# Fitting a nanobody to an aromatic site on a cyclophilin-like protein

How does a binder cover a surface of aromatic rings and prolines while satisfying the polar groups among them? Burying rings is favorable, but burying a charge or backbone group without a partner is costly. Our target, a cyclophilin-like fold protein from an uncultured Campylobacter species, poses this problem across a patch of strands and loops.

Target sequence, possibly one domain of the protein: MIIAQLNEEKFNITLENNKASAEFLTQLPLELSFSDYVHKEKIAHLEKPLSIKHTNGYAPKIGDFFYYSPWGNIGIFYEKQSPASGLVYLGKVDKKLVEKLKNTNSDFKLKIYELK

Starting nanobody: QVQLQESGGGLVQAGGSLRLSCAASGRTSSIKAMGWFRKAPGKEREFVAAINLKLDYPYYADSVKGRFAFSRDNAKNTVYLQMNSLKPEDTAVYYCVAIKSLGGYLDPPENWDYWGQGTQVTVSS

Structure prediction before any mutation:
């Protein structure tokens, strides 16, 4: 299973069974700096972009773990956001992490790794 | 500071082609993405195409996909927009755009830090 660790706190990420999520899994472990977008998303750039290039996107839900193919970033929706072309669903994060992110007003680092 | 200079606009008949160029100057090492927007009279600024400079593929608006081709020459800090199969509805002022920090979606005009002066493209029927 996938862990997102914020300082000493550990939260589960449940990956979807799809090609993009499987590719993301091969890059773990990662430590990435997250920043805010429009008070709805926490986002971080990957050093190695995923291979998916174009997508019609989808309608995101709170708690979704996603990839945005135009810029090569991952992120977490913590508020309602409009659909966007280029969004790729990767999975869901723990509700406790969503609540933590709503109350985070500065950049932060997450360690993301697989428990084997 | 970054300056963007467009060129290559003009008048062309429907079905024709034009190639736009945009040269970037100044602190170009700070630029993370470049692209094109357009504004037709009475319409909002519309996303056309963009590329993350670290990635090797561009994104296109649906209205131009398959007809327009975005390319770049990193040695010259220049991007190009090859516009083929032009239609009267492609008539607009085309703006070269750039951003120094990736963090949002590509299509809101307000997400782009630098704008060129624009070059007119007019497609006659």
């Amino acid at each position: 299973m996938i862990i997102a660790q914020l300082n000493e706190e550990k939260f589960n990420i449940t990956l979807e069974n799809n090609k993009a999520s499987a590719e993301f899994l091969t890059q773990l472990p990662l430590e990435l700096s997250f920043s805010d977008y429009v008070h709805k998303e926490k986002i971080a750039h990957l050093e190695k972009p995923l291979s998916i290039k174009h997508t019609n996107g989808y309608a995101p839900k709170i708690g979704d773990f996603f990839y945005y193919s135009p810029w090569g970033n991952i992120g977490i929706f913590y508020e309602k956001q409009s659909p966007a072309s280029g969004l790729v669903y990767l999975g869901k994060v723990d509700k406790k992490l969503v609540e933590k992110l709503k109350n985070t007003n500065s950049d932060f680092k997450l360690k993301i790794y697989e428990l084997k | 500071q970054v300056q963007l200079q467009e060129s290559g606009g003009g008048l062309v008949q429907a079905g024709g082609s034009l190639r736009l160029s945009c040269a970037a100057s100044g602190r170009t090492s700070s630029i993370k993405a470049m692209g094109w927007f357009r504004k037709a009279p009475g319409k909002e600024r519309e996303f056309v195409a963009a590329i993350n400079l670290k990635l090797d593929y561009p994104y296109y608006a649906d209205s131009v996909k398959g007809r327009f081709a975005f390319s770049r020459d990193n040695a010259k800090n220049t991007v190009y927009l090859q516009m083929n199969s032009l239609k009267p509805e492609d008539t607009a002022v085309y703006y070269c755009v750039a951003i120094k920090s990736l963090g949002g979606y590509l299509d809101p005009p307000e997400n782009w830090d630098y704008w060129g002066q624009g070059t007119q493209v007019t497609v006659s029927s």

Residues are numbered sequentially along each chain, without an antibody numbering scheme. All structures and shifts in binding here come from computation, not experiment.

At the start, the binder's CDR2 loop lies against target Pro49, Lys53, His54 and Pro70, while CDR3 reaches target Tyr37, Glu41, His45 and Tyr68. All three CDRs meet target Trp71. Every change is made in the binder, and each variant is built on, and compared with, the best design so far.

## 1. P108V

Pro108 in CDR3 only grazes target Tyr37. With valine, the design is predicted to bind better, and the change is kept. Val108 is just as peripheral, so its contacts do not explain the gain. Removing the proline ring may let the loop settle differently.

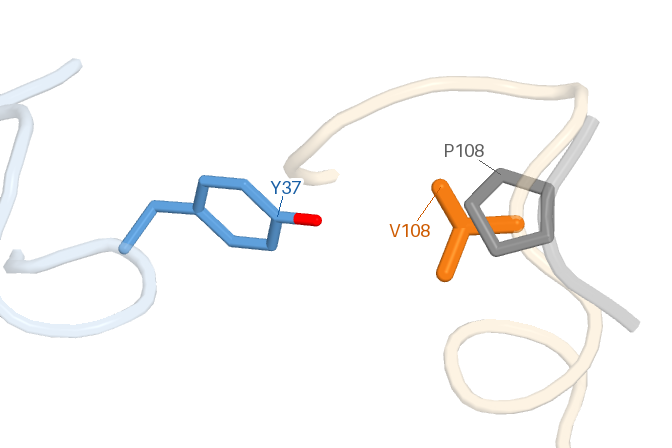
P108V beside target Tyr37, with the old side chain in gray, the new one in orange and target residues in blue. Dashes in these pictures mark polar contacts in a single prediction; some don't hold up in repeat predictions, and the text doesn't count them.

## 2. L55W

Leu55 in CDR2 rests against target Pro49. Predicted binding is essentially unchanged with tryptophan, so leucine stays. The larger ring also reaches target Trp71 and Gly72, a reminder that extra contact need not pay.

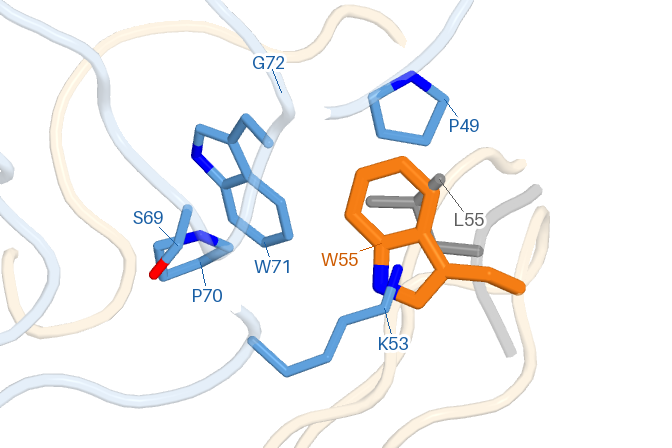
L55W near target Pro49, Trp71 and Gly72.

## 3. Y105R

Tyr105 in CDR3 nestles among target Tyr37, Glu41, Tyr68, Ala84 and Leu87, and hydrogen-bonds to Glu41. Arginine is expected to hurt and is dropped. It retains only the target tyrosines as partners. A flexible, charged chain probably fills this largely nonpolar pocket less well than a ring with a hydroxyl tip.

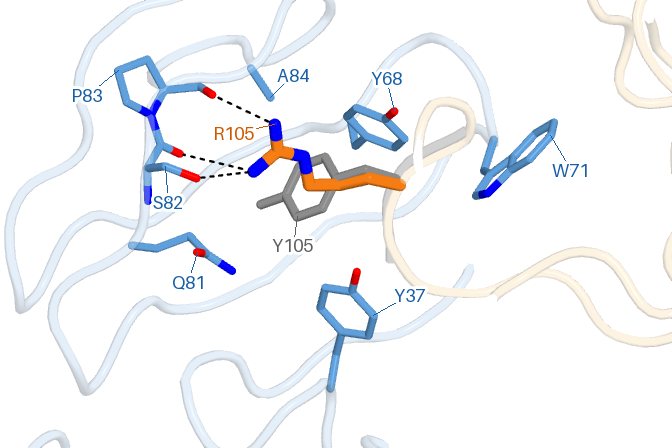
Y105R among target Tyr37, Tyr68 and Ala84.

## 4. G103H

Gly103 in CDR3 lightly brushes target Tyr37, Ile43 and Trp71. Predicted binding is stronger with histidine, which is carried forward. His103 lies against Tyr37, and its backbone hydrogen-bonds to Trp71. Its ring plausibly covers aromatic surface that glycine leaves bare.

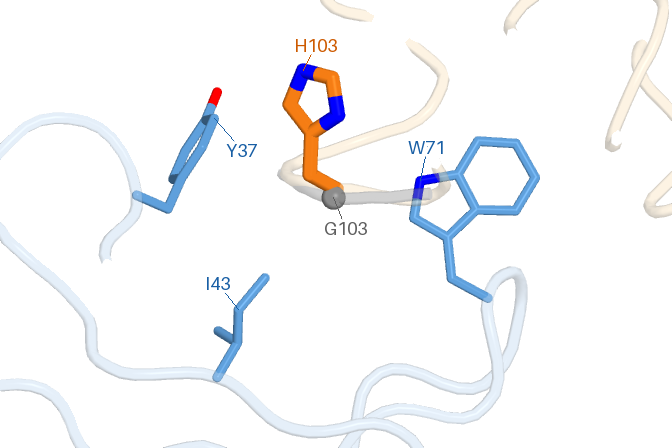
G103H near target Tyr37, Ile43 and Trp71.

## 5. G104Q

The neighboring Gly104 hydrogen-bonds through its backbone to target Trp71. The glutamine variant is predicted to bind much worse and is discarded. Gln104 touches target Tyr37 but loses that bond, and binder Leu102 loses its backbone bond to target His45. The loop may need glycine's small size or unusual backbone freedom here.

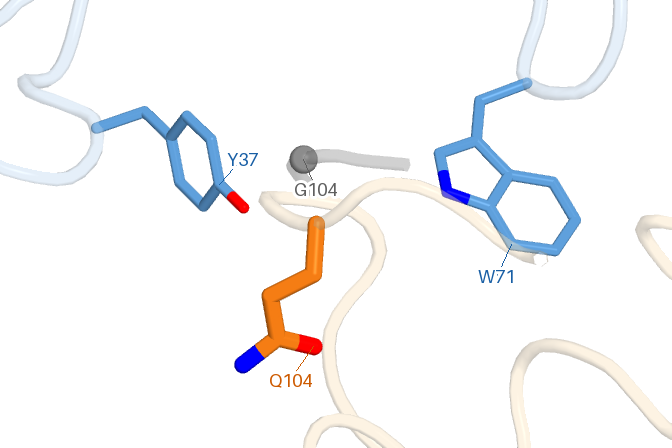
G104Q near target Tyr37 and Trp71.

## 6. L106V

Leu106 in CDR3 sits against target Pro70 and Trp71, with a backbone hydrogen bond to target Tyr68. Valine makes little difference to predicted binding and is not adopted. It preserves all these contacts, which suggests that a somewhat shorter nonpolar chain can do the same job.

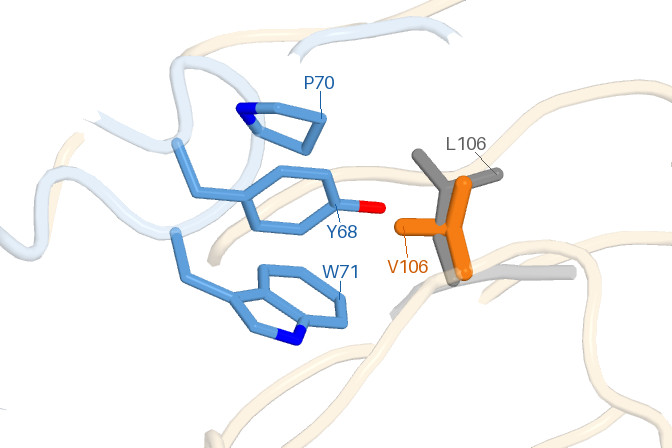
L106V beside target Tyr68, Pro70 and Trp71.

## 7. A33P + L106I + N111L

Ala33 in CDR1 and Leu106 both touch target Trp71, while Asn111 in CDR3 leans on target Tyr37 and hydrogen-bonds to it. Predicted binding is far weaker, and the set is dropped. Pro33 and Ile106 keep their predecessors' contacts, but Leu111 cannot form the side-chain bond and scarcely reaches Tyr37. That loss may contribute, though no change is isolated.

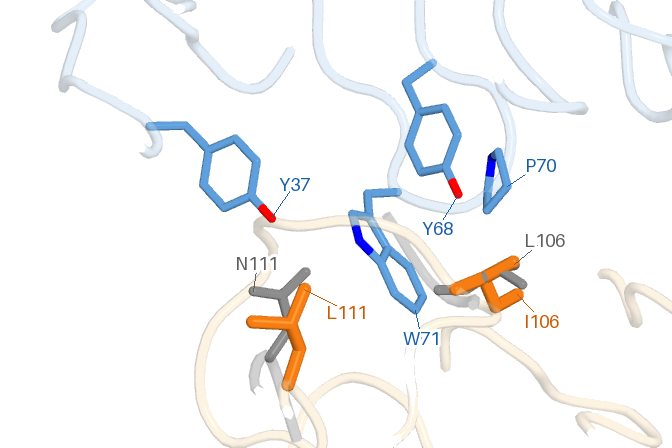
L106I + N111L near target Tyr37, Tyr68, Pro70 and Trp71.

## 8. A33V + Y57L + V108I

Ala33 contacts target Trp71, Tyr57 in CDR2 lies along target Lys53, and Val108 skims target Tyr37. Together the changes are expected to hurt badly, so none is kept. Each new residue keeps the same partner, yet binder His103 and Asn111 lose contacts with Tyr37. Altered packing may displace CDR3, but we cannot say which change is responsible.

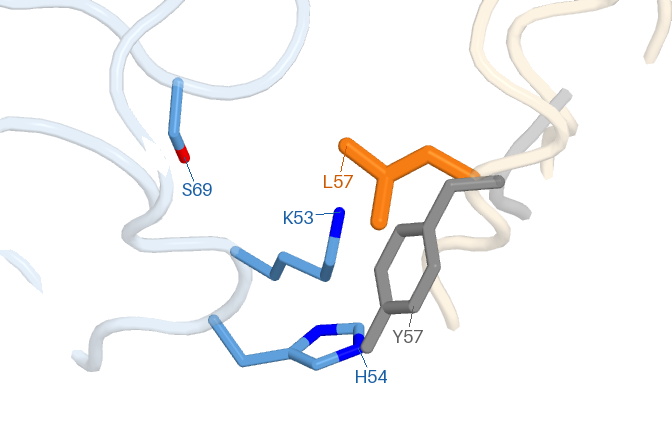
Y57L beside target Lys53, His54 and Ser69.

## 9. N52T + Y57Q + L106A

Asn52 in CDR2 hydrogen-bonds to the backbone of target Pro70 and touches target Trp71. Tyr57 meets target Lys53, and Leu106 covers Pro70 and Trp71. This variant is predicted to bind worse and is set aside. Thr52 lacks the hydrogen bond, Gln57 hardly reaches Lys53, and Ala106 no longer covers Pro70. These losses may add up.

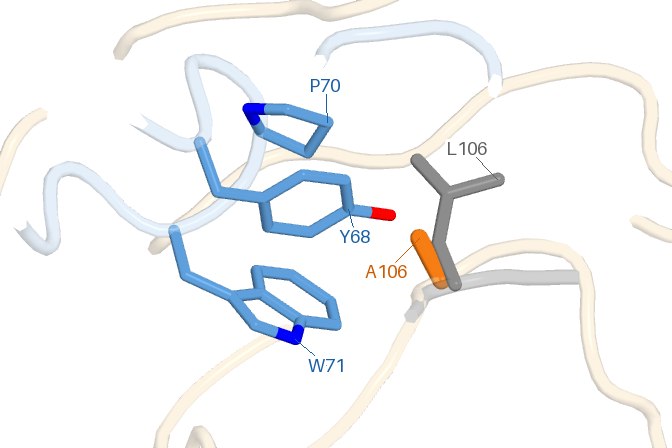
L106A beside target Tyr68, Pro70 and Trp71.

## 10. L55W + I99P + L106Y

Leu55 touches target Pro49, Ile99 in CDR3 has no consistent partner, and Leu106 lies on target Pro70 and Trp71. Predicted binding is stronger, and all three changes enter the best design so far.

Trp55 spans target Pro49 and Lys53, Pro99 still has no stable contact, and Tyr106 keeps leucine's partners. Binder His103 and Gly104 lose their backbone bonds to Trp71, so those appear dispensable. Broader ring packing or a stiffer loop could explain the gain. Credit cannot be assigned, and L55W alone was neutral in an earlier design.

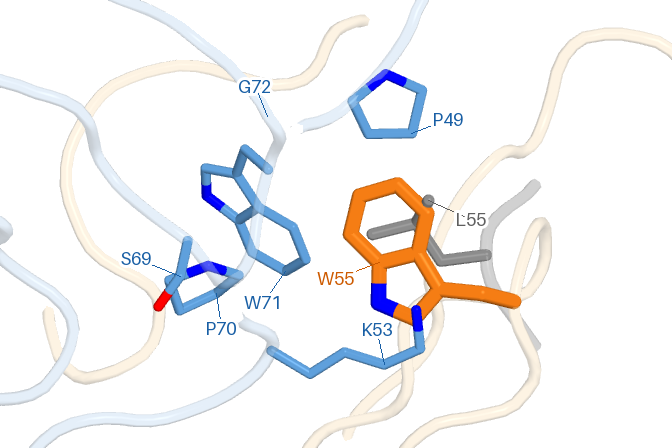
L55W near target Pro49, Lys53 and Trp71.

## 11. Y106W

Tyr106 now covers target Pro70 and Trp71, with its backbone bonded to target Tyr68. The tryptophan variant is predicted to bind far worse, so tyrosine stays. The contacts are the same and offer no explanation, though the double ring may be too bulky.

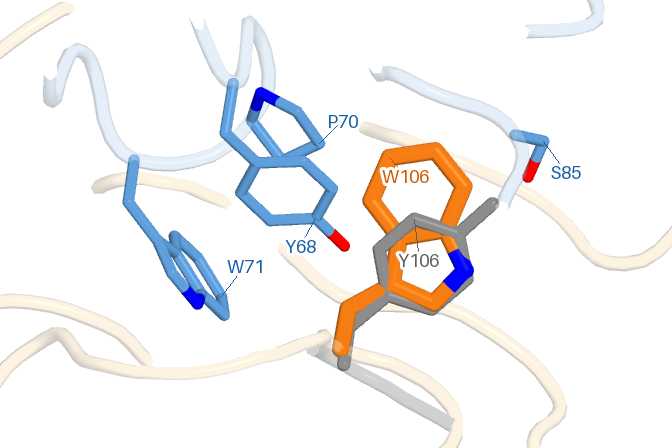
Y106W among target Tyr68, Pro70, Trp71 and Ser85.

## 12. L102Y

Leu102 in CDR3 touches target Trp71 and makes a backbone hydrogen bond to target His45. Tyrosine weakens predicted binding and is not kept. Both interactions survive, leaving the cause unclear. Perhaps leucine's shape suits the space better than a rigid ring.

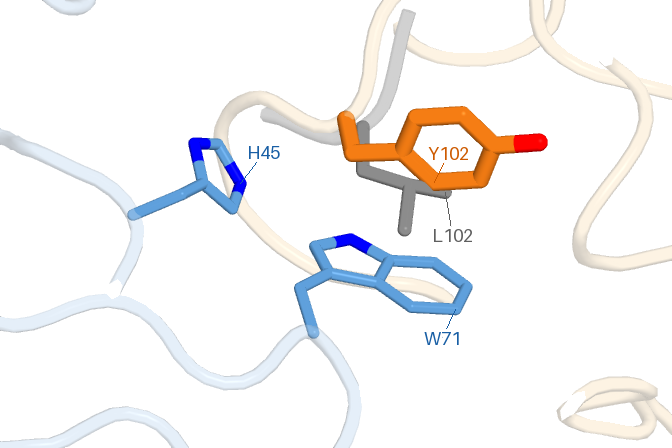
L102Y beside target His45 and Trp71.

## 13. N52R + Y105L + N111M

Asn52, Tyr105 and Asn111 hydrogen-bond to the target's Pro70 backbone, Glu41 and Tyr37, respectively. Replacing them together is expected to hurt greatly, and the variant is discarded. Arg52 and Met111 shift to target Trp71, while Leu105 touches only target Tyr68 and Ala84. The lost polar pairings and emptier pocket are plausible joint causes.

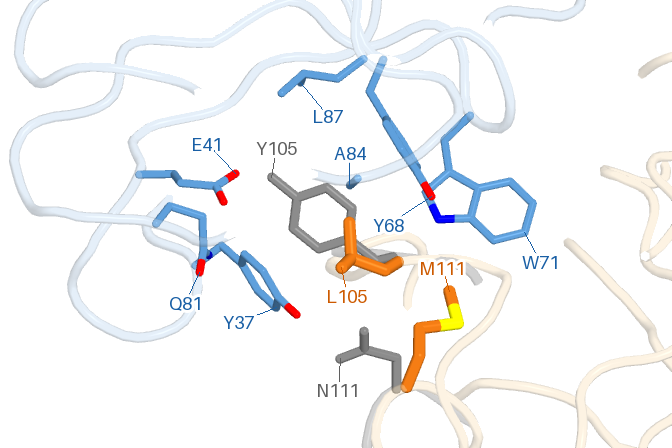
Y105L + N111M near target Tyr37, Glu41, Tyr68, Trp71 and Ala84.

## 14. H103Y + Y105R + Y106A

His103 rests on target Tyr37, Tyr105 fills the pocket by target Glu41, and Tyr106 covers target Pro70 and Trp71. Predicted binding is much weaker, so the set is dropped. Tyr103 adds a hydrogen bond to the backbone of target Asp36, and Arg105 forms a salt bridge with Glu41 and bonds to target Ser82. However, Arg105 loses target Leu87, and Ala106 loses Pro70. The new polar contacts apparently cannot make up for lost packing.

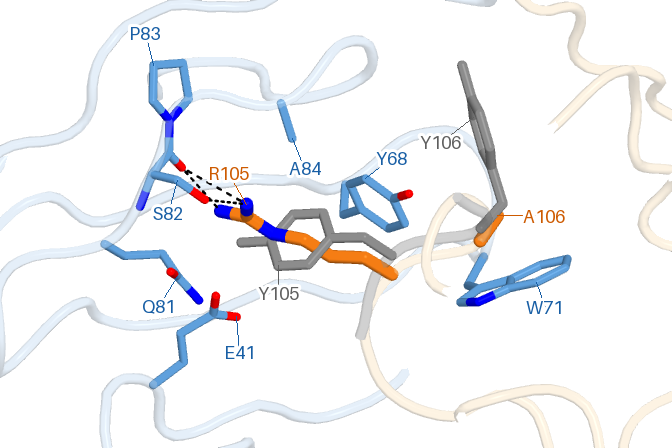
Y105R + Y106A near target Glu41, Tyr68, Trp71 and Ser82.

## 15. Y106N

Here only Tyr106, the ring over target Pro70 and Trp71, is replaced. The asparagine variant is predicted to bind worse and is not adopted. Asn106 keeps those partners and adds another hydrogen bond to target Tyr68. A small polar amide is probably a poorer cover for these rings.

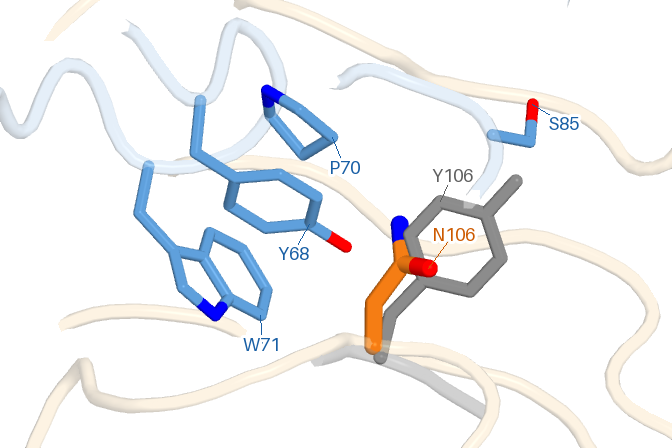
Y106N beside target Tyr68, Pro70 and Trp71.

## 16. Y59W

Tyr59 in CDR2 touches target Pro70 and hydrogen-bonds to the backbone of target Lys53. Tryptophan is expected to hurt, so tyrosine remains. Trp59 lies against target Ser69 and Pro70 but loses the bond, suggesting that the hydroxyl is worth more than added ring area.

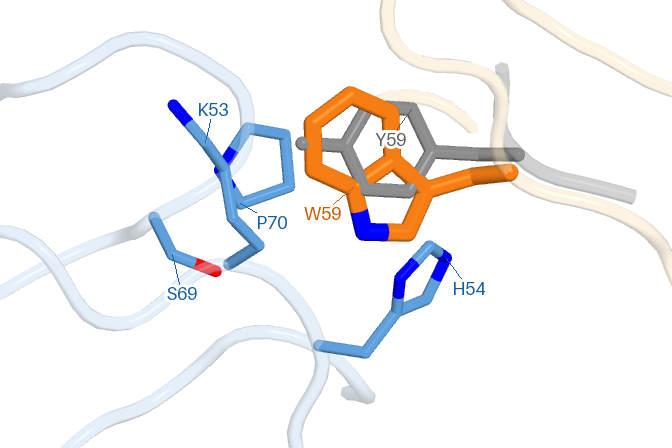
Y59W near target Lys53, Ser69 and Pro70.

## 17. A33D + L102V + Y105R

Ala33 and Leu102 flank target Trp71, while Tyr105 occupies the pocket by target Glu41. Predicted binding is far weaker, and nothing is kept. The complex cannot be modelled reliably, so the new contacts are unknown. Arg105 was unfavorable alone, and a charge beside Trp71 could add to the cost.

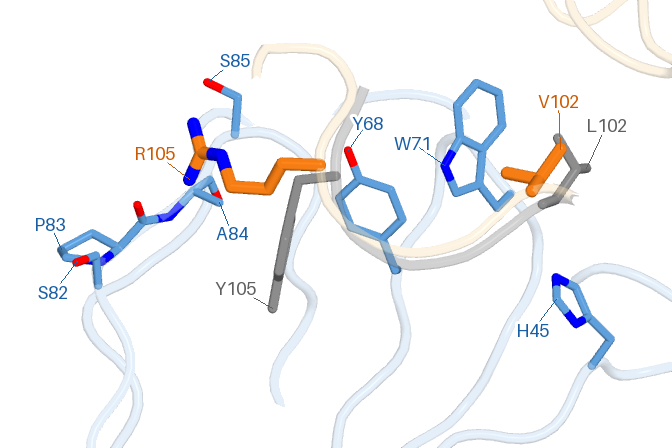
Y105R + L102V laid onto the earlier design's pose, near target His45, Tyr68, Trp71 and Ala84.

## 18. Y57Q + G104V + Y106V

Tyr57 lies against target Lys53 and His54, Gly104 passes lightly by target Tyr37 and Trp71, and Tyr106 covers target Pro70 and Trp71. The variant is predicted to bind much worse and is discarded. Gln57 makes only glancing contacts, Val104 gains a backbone bond to Trp71, and Val106 keeps tyrosine's partners. Crowding at position 104 would fit the G104Q result, but the lost rings could also matter.

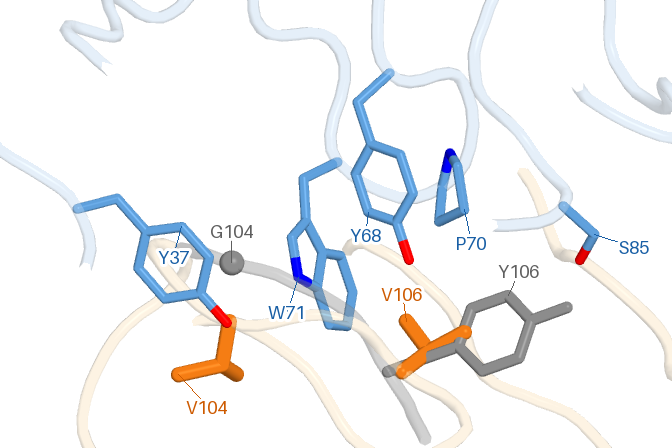
Y106V + G104V near target Tyr37, Tyr68, Pro70 and Trp71.

## What this target wants from a binder

The best design overall is variant 10, carrying L55W + I99P + G103H + L106Y + P108V. It is predicted to bind far better than the start, with a confidently modelled interface.

Final sequence: QVQLQESGGGLVQAGGSLRLSCAASGRTSSIKAMGWFRKAPGKEREFVAAINLKWDYPYYADSVKGRFAFSRDNAKNTVYLQMNSLKPEDTAVYYCVAPKSLHGYYDVPENWDYWGQGTQVTVSS

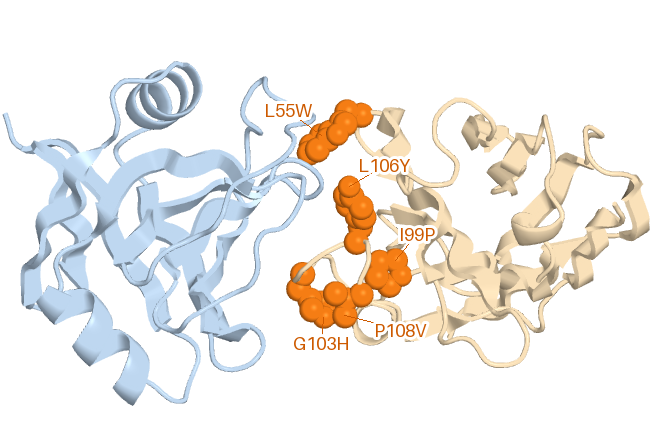
The final complex, with the target in pale blue, the binder in pale orange and side chains that differ from the start as orange spheres.

The predictions favor a CDR3 that pairs ring packing with well-placed hydrogen bonds. Binder Tyr105 fills the pocket and bonds to target Glu41, His103 covers target Tyr37, and Tyr106 covers target Pro70 and Trp71. Leucine suits position 102, glycine 104, and valine is preferred to proline at 108. In CDR2, Tyr59 supplies a hydroxyl for the target backbone.

Support for keeping a small Ala33, the amides of Asn52 and Asn111, the rings of Trp55 and Tyr57, and Pro99 is less direct, since it comes from combined changes.

The predictions disfavor arginine at binder position 105, added bulk at 104, tyrosine at 102, tryptophan at 59 or 106, and asparagine at 106. On this surface, fit appears to matter more than extra size or extra hydrogen bonds.